The target is a HEPN domain-containing protein.

Target sequence: MNDDYVKKWIMKAINDINISKHELVQPESEMVTDAICFHCQQSVEKFLKAYLVLKNIDIGKTHNLEFLLELCKKQDLDFGKIDVGNLSFYAVAVRYPDEFYMPSVQEAKECFKIASAVRDFVLRKLELDRDI

Starting binder sequence: NKIEELEYLILYLKGSKKQAERFLNPYQKHGNGSKERIEGLKKEIAILQIAIDYAKKELEKEEEKEQ

Here is the predicted structure of the unmutated complex.
């Protein structure tokens, strides 16, 4: 039961970072940088939630990456190695038009680097920490 | 139990404060935040720190009860 639900979170998280990956290959003049950052933020959120679901921790409806990371660190101090940076800030332009800011290409690439690091970290933890 | 609830509350408050801090510097640097938005974030950070301090004191009281 929990394993299947965790897999669904992981699949959705992978879909989000793959969307960002595909947009990053576009010409820089046509690149939709705020969409890249948004999907990177969504991917990180879902990876952290997947880990917490595996640990049977109530995640509620939060989108707060720093809170999700605090919950993960309570379970495994190794999560202290993760820095989500300004990912939530750069993703906000897609959510709130009155807070408009278009990330630079370099900022979008940094978002992708963060999301990739979290993906790799969480997938490794799920492989090692699965209750078998 | 109240200790576990206080611990969870402290984590929530710390995460909320960290997120507000993550927004404050870029808003100032990029110039895309209104003065009201920036001032609101500063107030939120200060209020969250006060709440964290209170919750930590309350947690200490509860831990002493269970000694």
């Amino acid at each position: 039961m929990n394993d299947d639900y965790v897999k669904k979170w992981i699949m959705k998280a992978i879909n989000d970072i793959n969307i960002s990956k595909h947009e990053l290959v576009q010409p820089e003049s046509e690149m939709v940088t705020d969409a890249i950052c948004f999907h990177c933020q969504q991917s990180v959120e879902k990876f952290l939630k997947a880990y917490l679901v595996l640990k049977n921790i109530d995640i509620g409806k939060t989108h707060n990456l720093e809170f999700l990371l605090e919950l993960c660190k309570k379970q495994d101090l190794d999560f202290g190695k993760i820095d989500v940076g300004n990912l939530s800030f750069y993703a906000v332009a897609v959510r709130y038009p009155d807070e408009f800011y278009m990330p630079s290409v370099q900022e979008a690439k940094e978002c992708f680097k963060i999301a990739s690091a979290v993906r790799d970290f969480v997938l490794r933890k799920l492989e090692l920490d699965r209750d078998i | 139990n109240k200790i576990e609830e206080l611990e969870y509350l402290i984590l929530y408050l710390k995460g909320s404060k960290k997120q507000a801090e993550r927004f404050l510097n870029p808003y100032q640097k990029h110039g895309n935040g209104s003065k009201e938005r920036i001032e609101g974030l500063k107030k939120e950070i200060a209020i969250l720190q006060i709440a964290i301090d209170y919750a930590k004191k309350e947690l200490e009281k509860e831990e002493e009860k269970e000694q």

Nothing here is measured: every structure and outcome is a computed prediction.

## Variant 1: positions 18 and 19

What is the predicted verdict on changing the binder's lysine 18 and glutamine 19 both to arginine?

Result: Beneficial, making this the best design so far.

Both sit on the binder's first helix. Arg18 keeps lysine's contact with target Glu66. Position 19 leaves target Asn64 to meet Glu66 and hydrogen-bond to Ser88. Extra positive charge near a glutamate plausibly helps, although binder Arg22 loses its own salt bridge to Glu66.

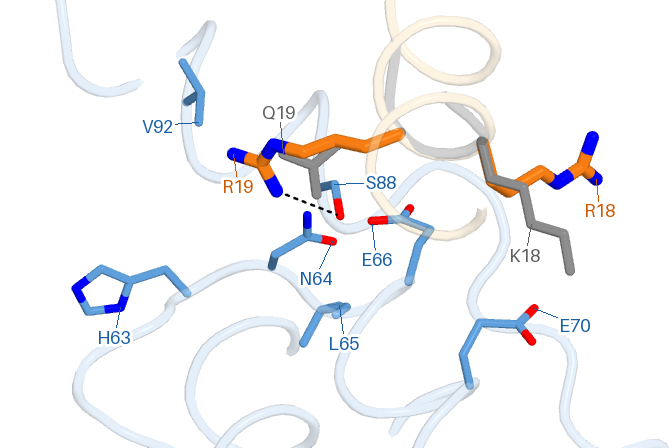
Arginines replace Lys18 and Gln19 near target Asn64, Glu66 and Ser88, with old side chains gray, new ones orange and target residues blue. Here and below, any dashes link polar atoms that lie close in one sampled model; some don't hold up in repeat predictions, and the text doesn't count them.

## Variant 2: positions 19 and 22

What is the expected outcome of changing arginines 19 and 22 to lysine?

Result: Probably weaker binding, so neither is kept.

Lys22, also on the first helix, preserves the salt bridge to target Asp83 and the hydrogen bond to Gly85's backbone. Lys19 still touches target Glu66 but loses the Ser88 hydrogen bond, suggesting that arginine offers more than charge here.

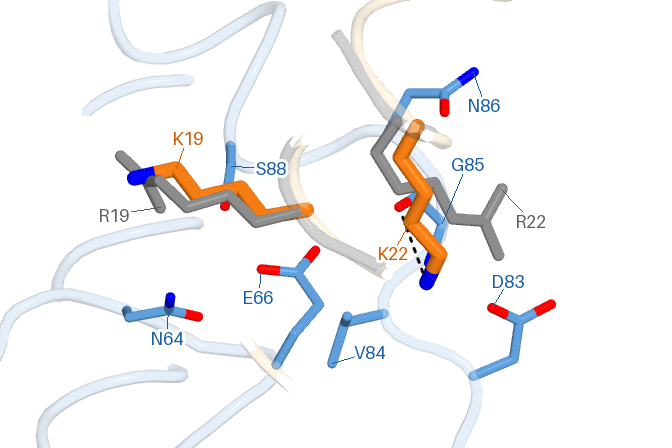
Lysines replace Arg19 and Arg22 near target Glu66, Asp83, Gly85 and Ser88.

## Variant 3: positions 11 and 23

Is changing leucine 11 and phenylalanine 23 to serine predicted to harm binding?

Result: Yes, severely. Both are dropped.

On the first helix, Leu11 rests against target Phe67, Glu70 and Lys74, and Phe23 against Ser88, Phe89 and Val92. Ser11 reaches only Phe67, while Ser23 just grazes Phe89. Small polar side chains probably leave both hydrophobic patches poorly covered.

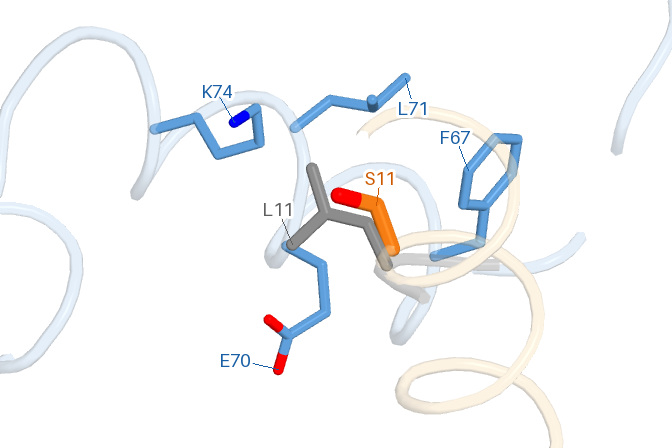
Serine replaces Leu11 beside target Phe67, Glu70 and Lys74.

## Variant 4: positions 7 and 15

With glutamate 7 and glycine 15 both changed to valine, does predicted binding drop?

Result: Yes, steeply. Neither stays.

The complex cannot be modelled reliably, so explanations are tentative. Valine cannot make Glu7's salt bridge to target Lys74. It may also crowd position 15, where the first helix brushes target Asn64, Glu66, Phe67 and Glu70.

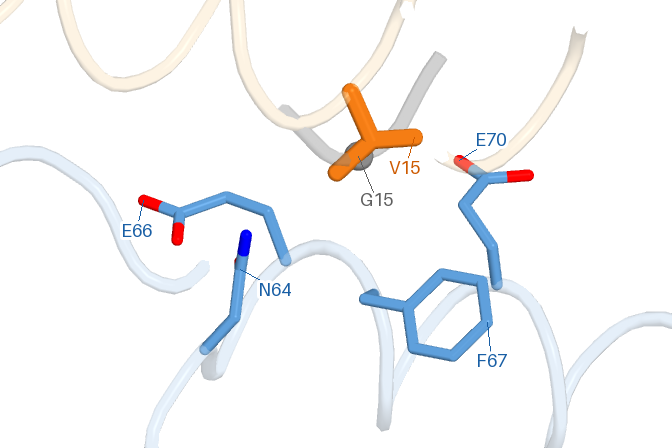
Valine replaces Gly15 near target Asn64, Glu66, Phe67 and Glu70.

## Variant 5: positions 18 and 19

In short, what should changing arginine 18 to threonine and arginine 19 to glutamate do?

Result: It is expected to diminish binding and is set aside.

Thr18 still touches target Glu66, but Glu19 gives up Glu66 and Ser88 for Asn64. Binder Arg22 regains its Glu66 salt bridge, while His30 loses a hydrogen bond to target Glu107. Making this stretch more negative probably suits the acidic surface poorly.

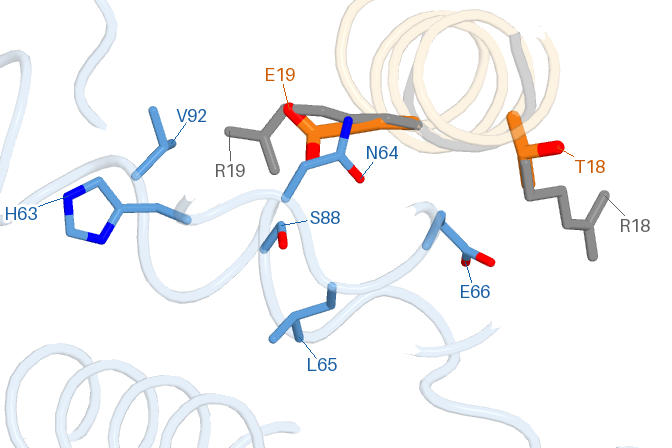
Threonine and glutamate replace Arg18 and Arg19 near target Asn64, Glu66 and Ser88.

## Variant 6: positions 8 and 15

What happens to binding with tyrosine 8 to phenylalanine and glycine 15 to asparagine?

Result: Predicted binding falls sharply, and both are discarded.

No trustworthy binding arrangement emerges. Tyr8 lies against target Phe67 and Leu71, and phenylalanine keeps its ring. That makes crowding at position 15 the likelier culprit, though the missing hydroxyl could matter.

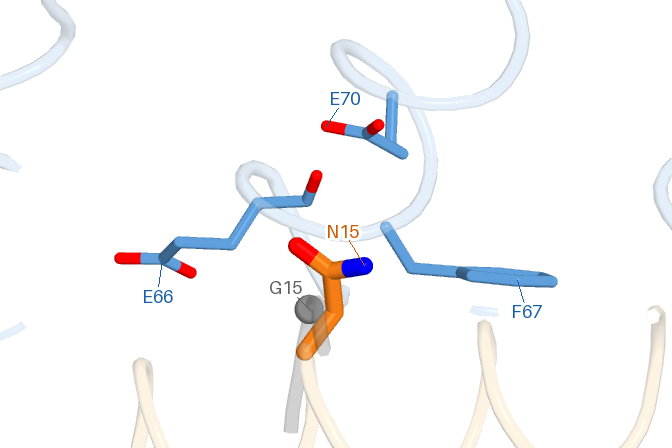
Asparagine replaces Gly15 near target Glu66, Phe67 and Glu70.

## Variant 7: positions 18 and 23

What is the computed verdict on arginine 18 to glutamate and phenylalanine 23 to glutamine?

Result: Detrimental. The best design so far stands.

Glu18 still touches target Glu66 but brings negative charge close to Glu70. Gln23 only skims target Ser88, Phe89 and Val92, where the aromatic ring sat snugly. Repulsion and looser packing could both contribute.

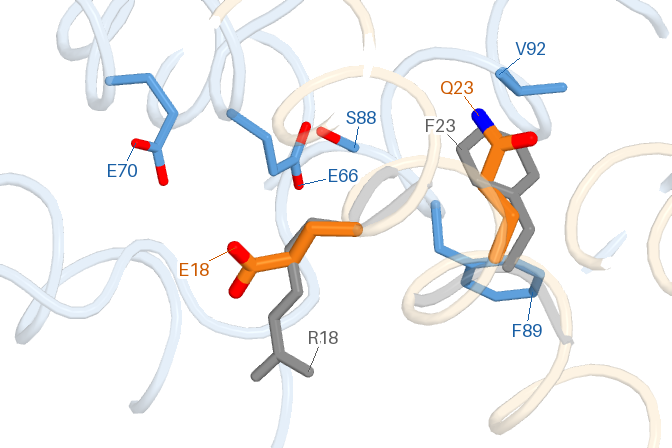
Glutamate and glutamine replace Arg18 and Phe23 near target Glu66, Glu70, Phe89 and Val92.

## Variant 8: positions 11 and 22

What outcome is expected from leucine 11 to alanine and arginine 22 to tyrosine?

Result: Probably much weaker binding, so neither carries forward.

Like serine, Ala11 keeps target Phe67 but loses Glu70 and Lys74, again suggesting that size matters. Tyr22 hydrogen-bonds to target Asp83, but the salt bridge and the bond to Gly85's backbone disappear.

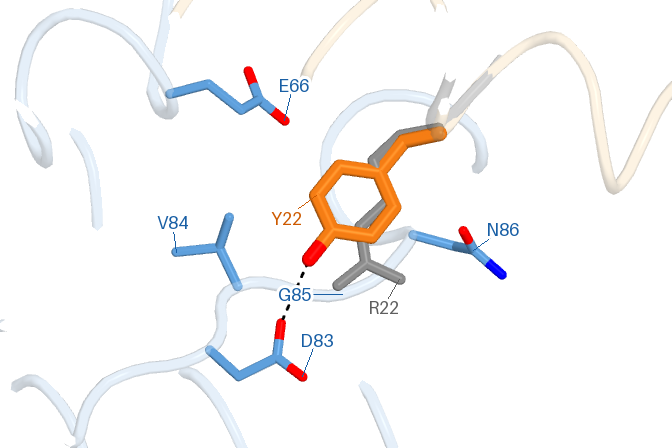
Tyrosine replaces Arg22 near target Glu66, Asp83 and Gly85.

## Variant 9: positions 11 and 15

Is predicted binding harmed by leucine 11 to lysine with glycine 15 to methionine?

Result: Yes, badly. Both are rejected.

The binder's placement is too uncertain to read contacts from. Lysine would put charge near target Phe67 and Lys74, and methionine would add bulk where glycine has no side chain. Either could disrupt the fit.

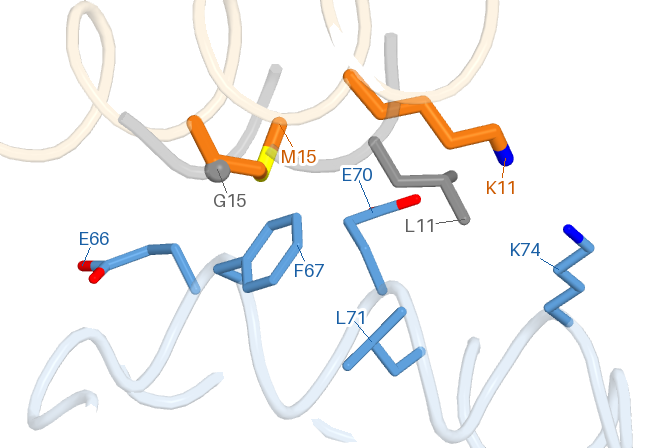
Lysine and methionine replace Leu11 and Gly15 near target Phe67, Glu70 and Lys74.

## Variant 10: positions 26 and 60

Does modelled binding drop with proline 26 to methionine and glutamate 60 to alanine?

Result: No, it climbs. Both join the best design so far.

Pro26, late in the first helix, touches target Phe89. Flexible, hydrophobic Met26 reaches Asn86 and Tyr90 as well, and removing proline may steady the helix. Position 60, on the second helix, makes no lasting target contact before or after, so Met26 is the likelier contributor.

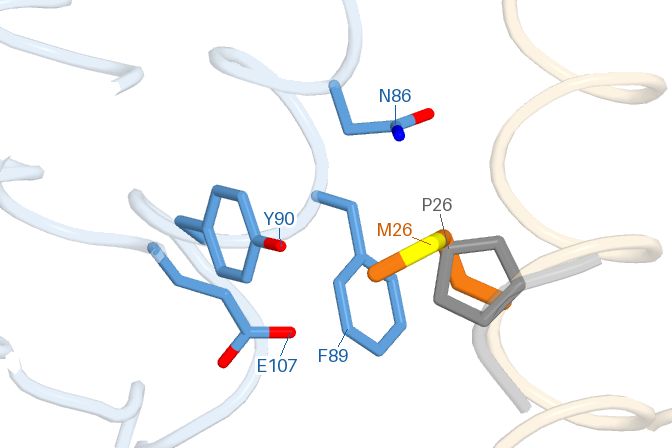
Methionine replaces Pro26 beside target Asn86, Phe89 and Tyr90.

## Variant 11: positions 19 and 22

Briefly, what is the effect of arginine 19 to lysine and arginine 22 to alanine?

Result: They are expected to weaken binding and are not adopted.

Lys19 touches target Glu66 and Ser88 without arginine's salt bridge and hydrogen bond. Ala22 cannot bond to target Asp83 or Gly85 as arginine does. Losing these polar links probably explains the decline.

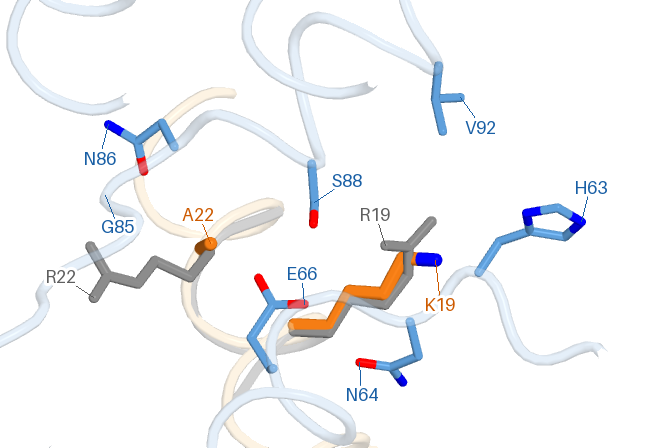
Lysine and alanine replace Arg19 and Arg22 near target Glu66, Gly85 and Ser88.

## Variant 12: positions 18 and 32

What happens with arginine 18 to histidine and asparagine 32 to aspartate?

Result: Predicted binding stays about level, and the best design so far is retained.

His18 maintains contact with target Glu66, so arginine seems dispensable here. Asn32, in the loop between the binder's helices, only brushes the target around Phe89 and Tyr101, so little is apparently lost when Asp32 makes no steady contact.

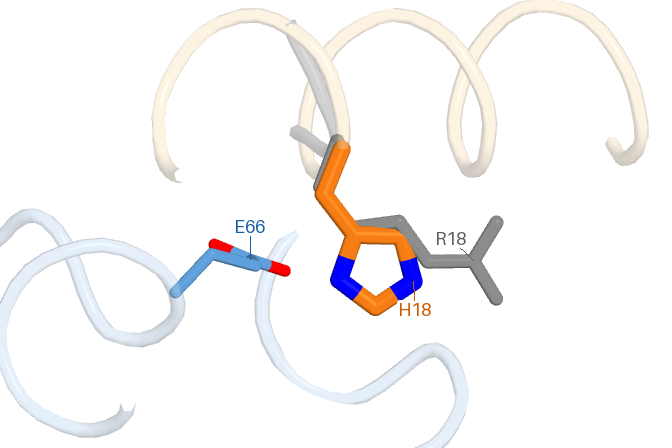
Histidine replaces Arg18 beside target Glu66.

## Variant 13: positions 26 and 37

What is the modelled verdict on methionine 26 to tyrosine and arginine 37 to isoleucine?

Result: Strongly detrimental. Neither is kept.

Tyr26 gains hydrogen bonds to target Tyr101 and Glu107, but binder His30 loses its hold on Tyr101, perhaps displaced. On the second helix, Ile37 forfeits arginine's salt bridge to target Glu99. New hydrogen bonds need not repay what is lost.

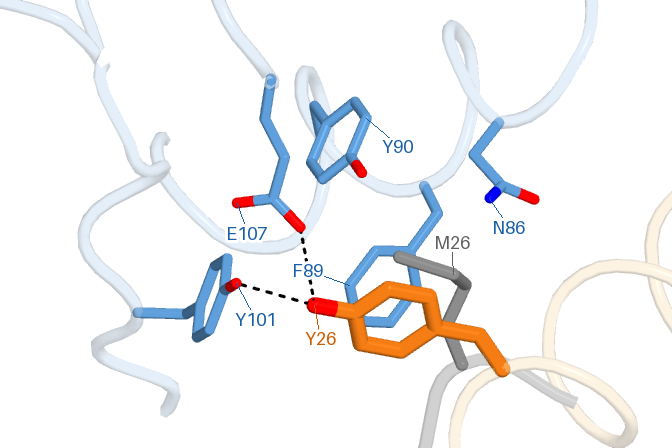
Tyrosine replaces Met26 near target Phe89, Tyr90, Tyr101 and Glu107.

## Variant 14: positions 14 and 22

What is expected from lysine 14 to isoleucine and arginine 22 to lysine?

Result: Probably improved binding. This becomes the best design so far.

Ile14, on the first helix, settles against target Glu70, which lysine only grazed. Lys22 keeps the Gly85 backbone bond and moves its salt bridge from target Asp83 to Glu66. Binder Tyr8 and Ser16 gain hydrogen bonds to target Asp58 and Asn64, while Arg19 loses its bond to Ser88. Lys22 also appeared in the weaker variant 2, so its accompanying replacement seems to matter.

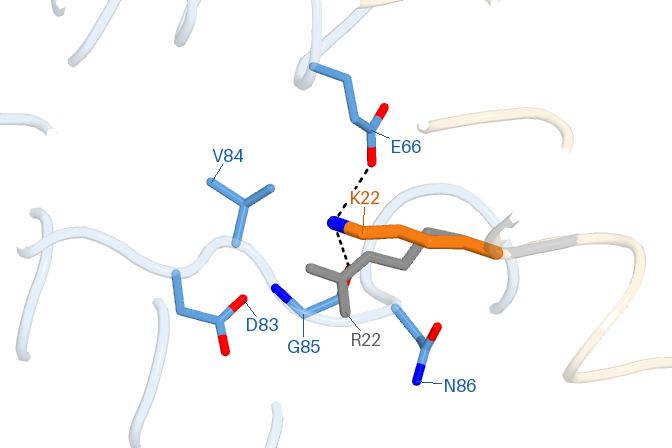
Lysine replaces Arg22 near target Glu66, Asp83 and Gly85.

## Variant 15: positions 15 and 19

Are glycine 15 to valine and arginine 19 to tyrosine predicted to hurt binding?

Result: Yes, greatly. Both are left behind.

Val15 presses against target Glu66 and Phe67, while Tyr19 leaves Glu66 for Asn64 and Ser88. Binder Glu7 loses target Lys74, and Tyr8 loses Asp58 and Leu71, as though the added bulk pries that end of the helix away.

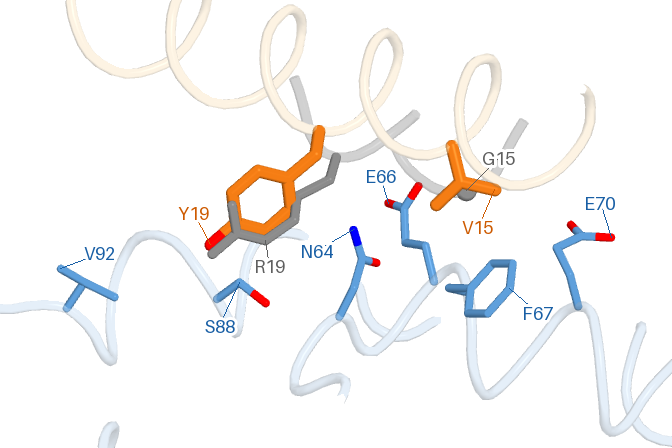
Valine and tyrosine replace Gly15 and Arg19 near target Asn64, Glu66, Phe67 and Ser88.

## Variant 16: positions 12 and 32

With tyrosine 12 to glutamate and asparagine 32 to isoleucine, does predicted binding drop?

Result: No, it rises, and both are kept.

Glu12, on the first helix, retains tyrosine's contact with target Phe67. Asn32 by now touches target Tyr101 and hydrogen-bonds to Glu99's backbone. Ile32 gives up that bond but nestles against both Phe89 and Tyr101. This hydrophobic fit may outweigh the loss, and that of binder Ser16's bond to target Asn64.

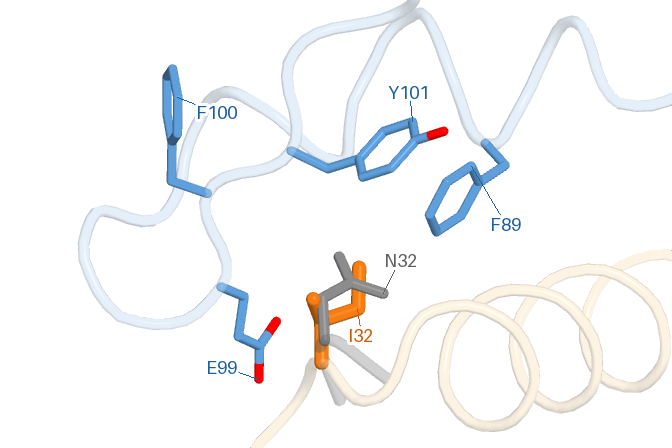
Isoleucine replaces Asn32 near target Phe89, Glu99 and Tyr101.

## What this target wants

Variant 16 is the best design overall, with a confidently modelled interface and far better predicted binding than the start. It carries the replacements from variants 1, 10, 14 and 16.

Final binder sequence: NKIEELEYLILELIGSKRRAEKFLNMYQKHGIGSKERIEGLKKEIAILQIAIDYAKKELAKEEEKEQ

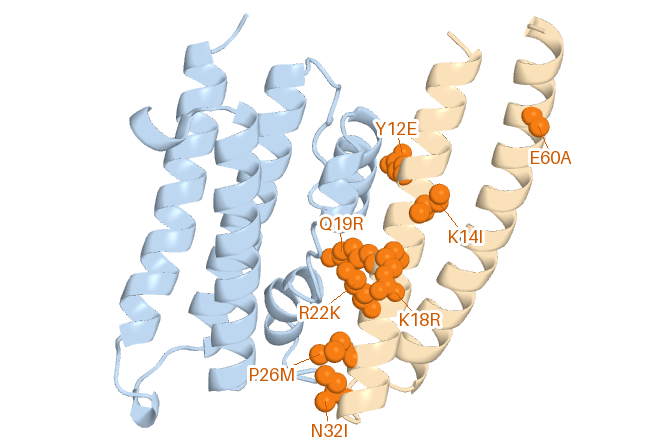
The final complex shows the target in pale blue, the binder in pale orange and the changed side chains as orange spheres.

Because replacements came in pairs, individual roles remain inferences. The predictions favor substantial hydrophobic side chains in two areas. Binder Tyr8, Leu11 and Ile14 cover the target helix bearing Phe67 and Glu70, while Phe23, Met26 and Ile32 gather around target Phe89.

Between these areas, they favor positive charge facing target Glu66: arginine at binder position 19 and lysine or arginine at 22, with more latitude at 18. At the edges, the favored design keeps salt bridges from binder Glu7 to target Lys74 and Arg37 to Glu99, plus hydrogen bonds from binder Tyr27 to Glu99 and His30 to Tyr101.

The predictions argue against small or polar residues at 11 and 23, glutamate at 18 or 19, and anything larger than glycine at 15, where every variant that added a side chain fared far worse.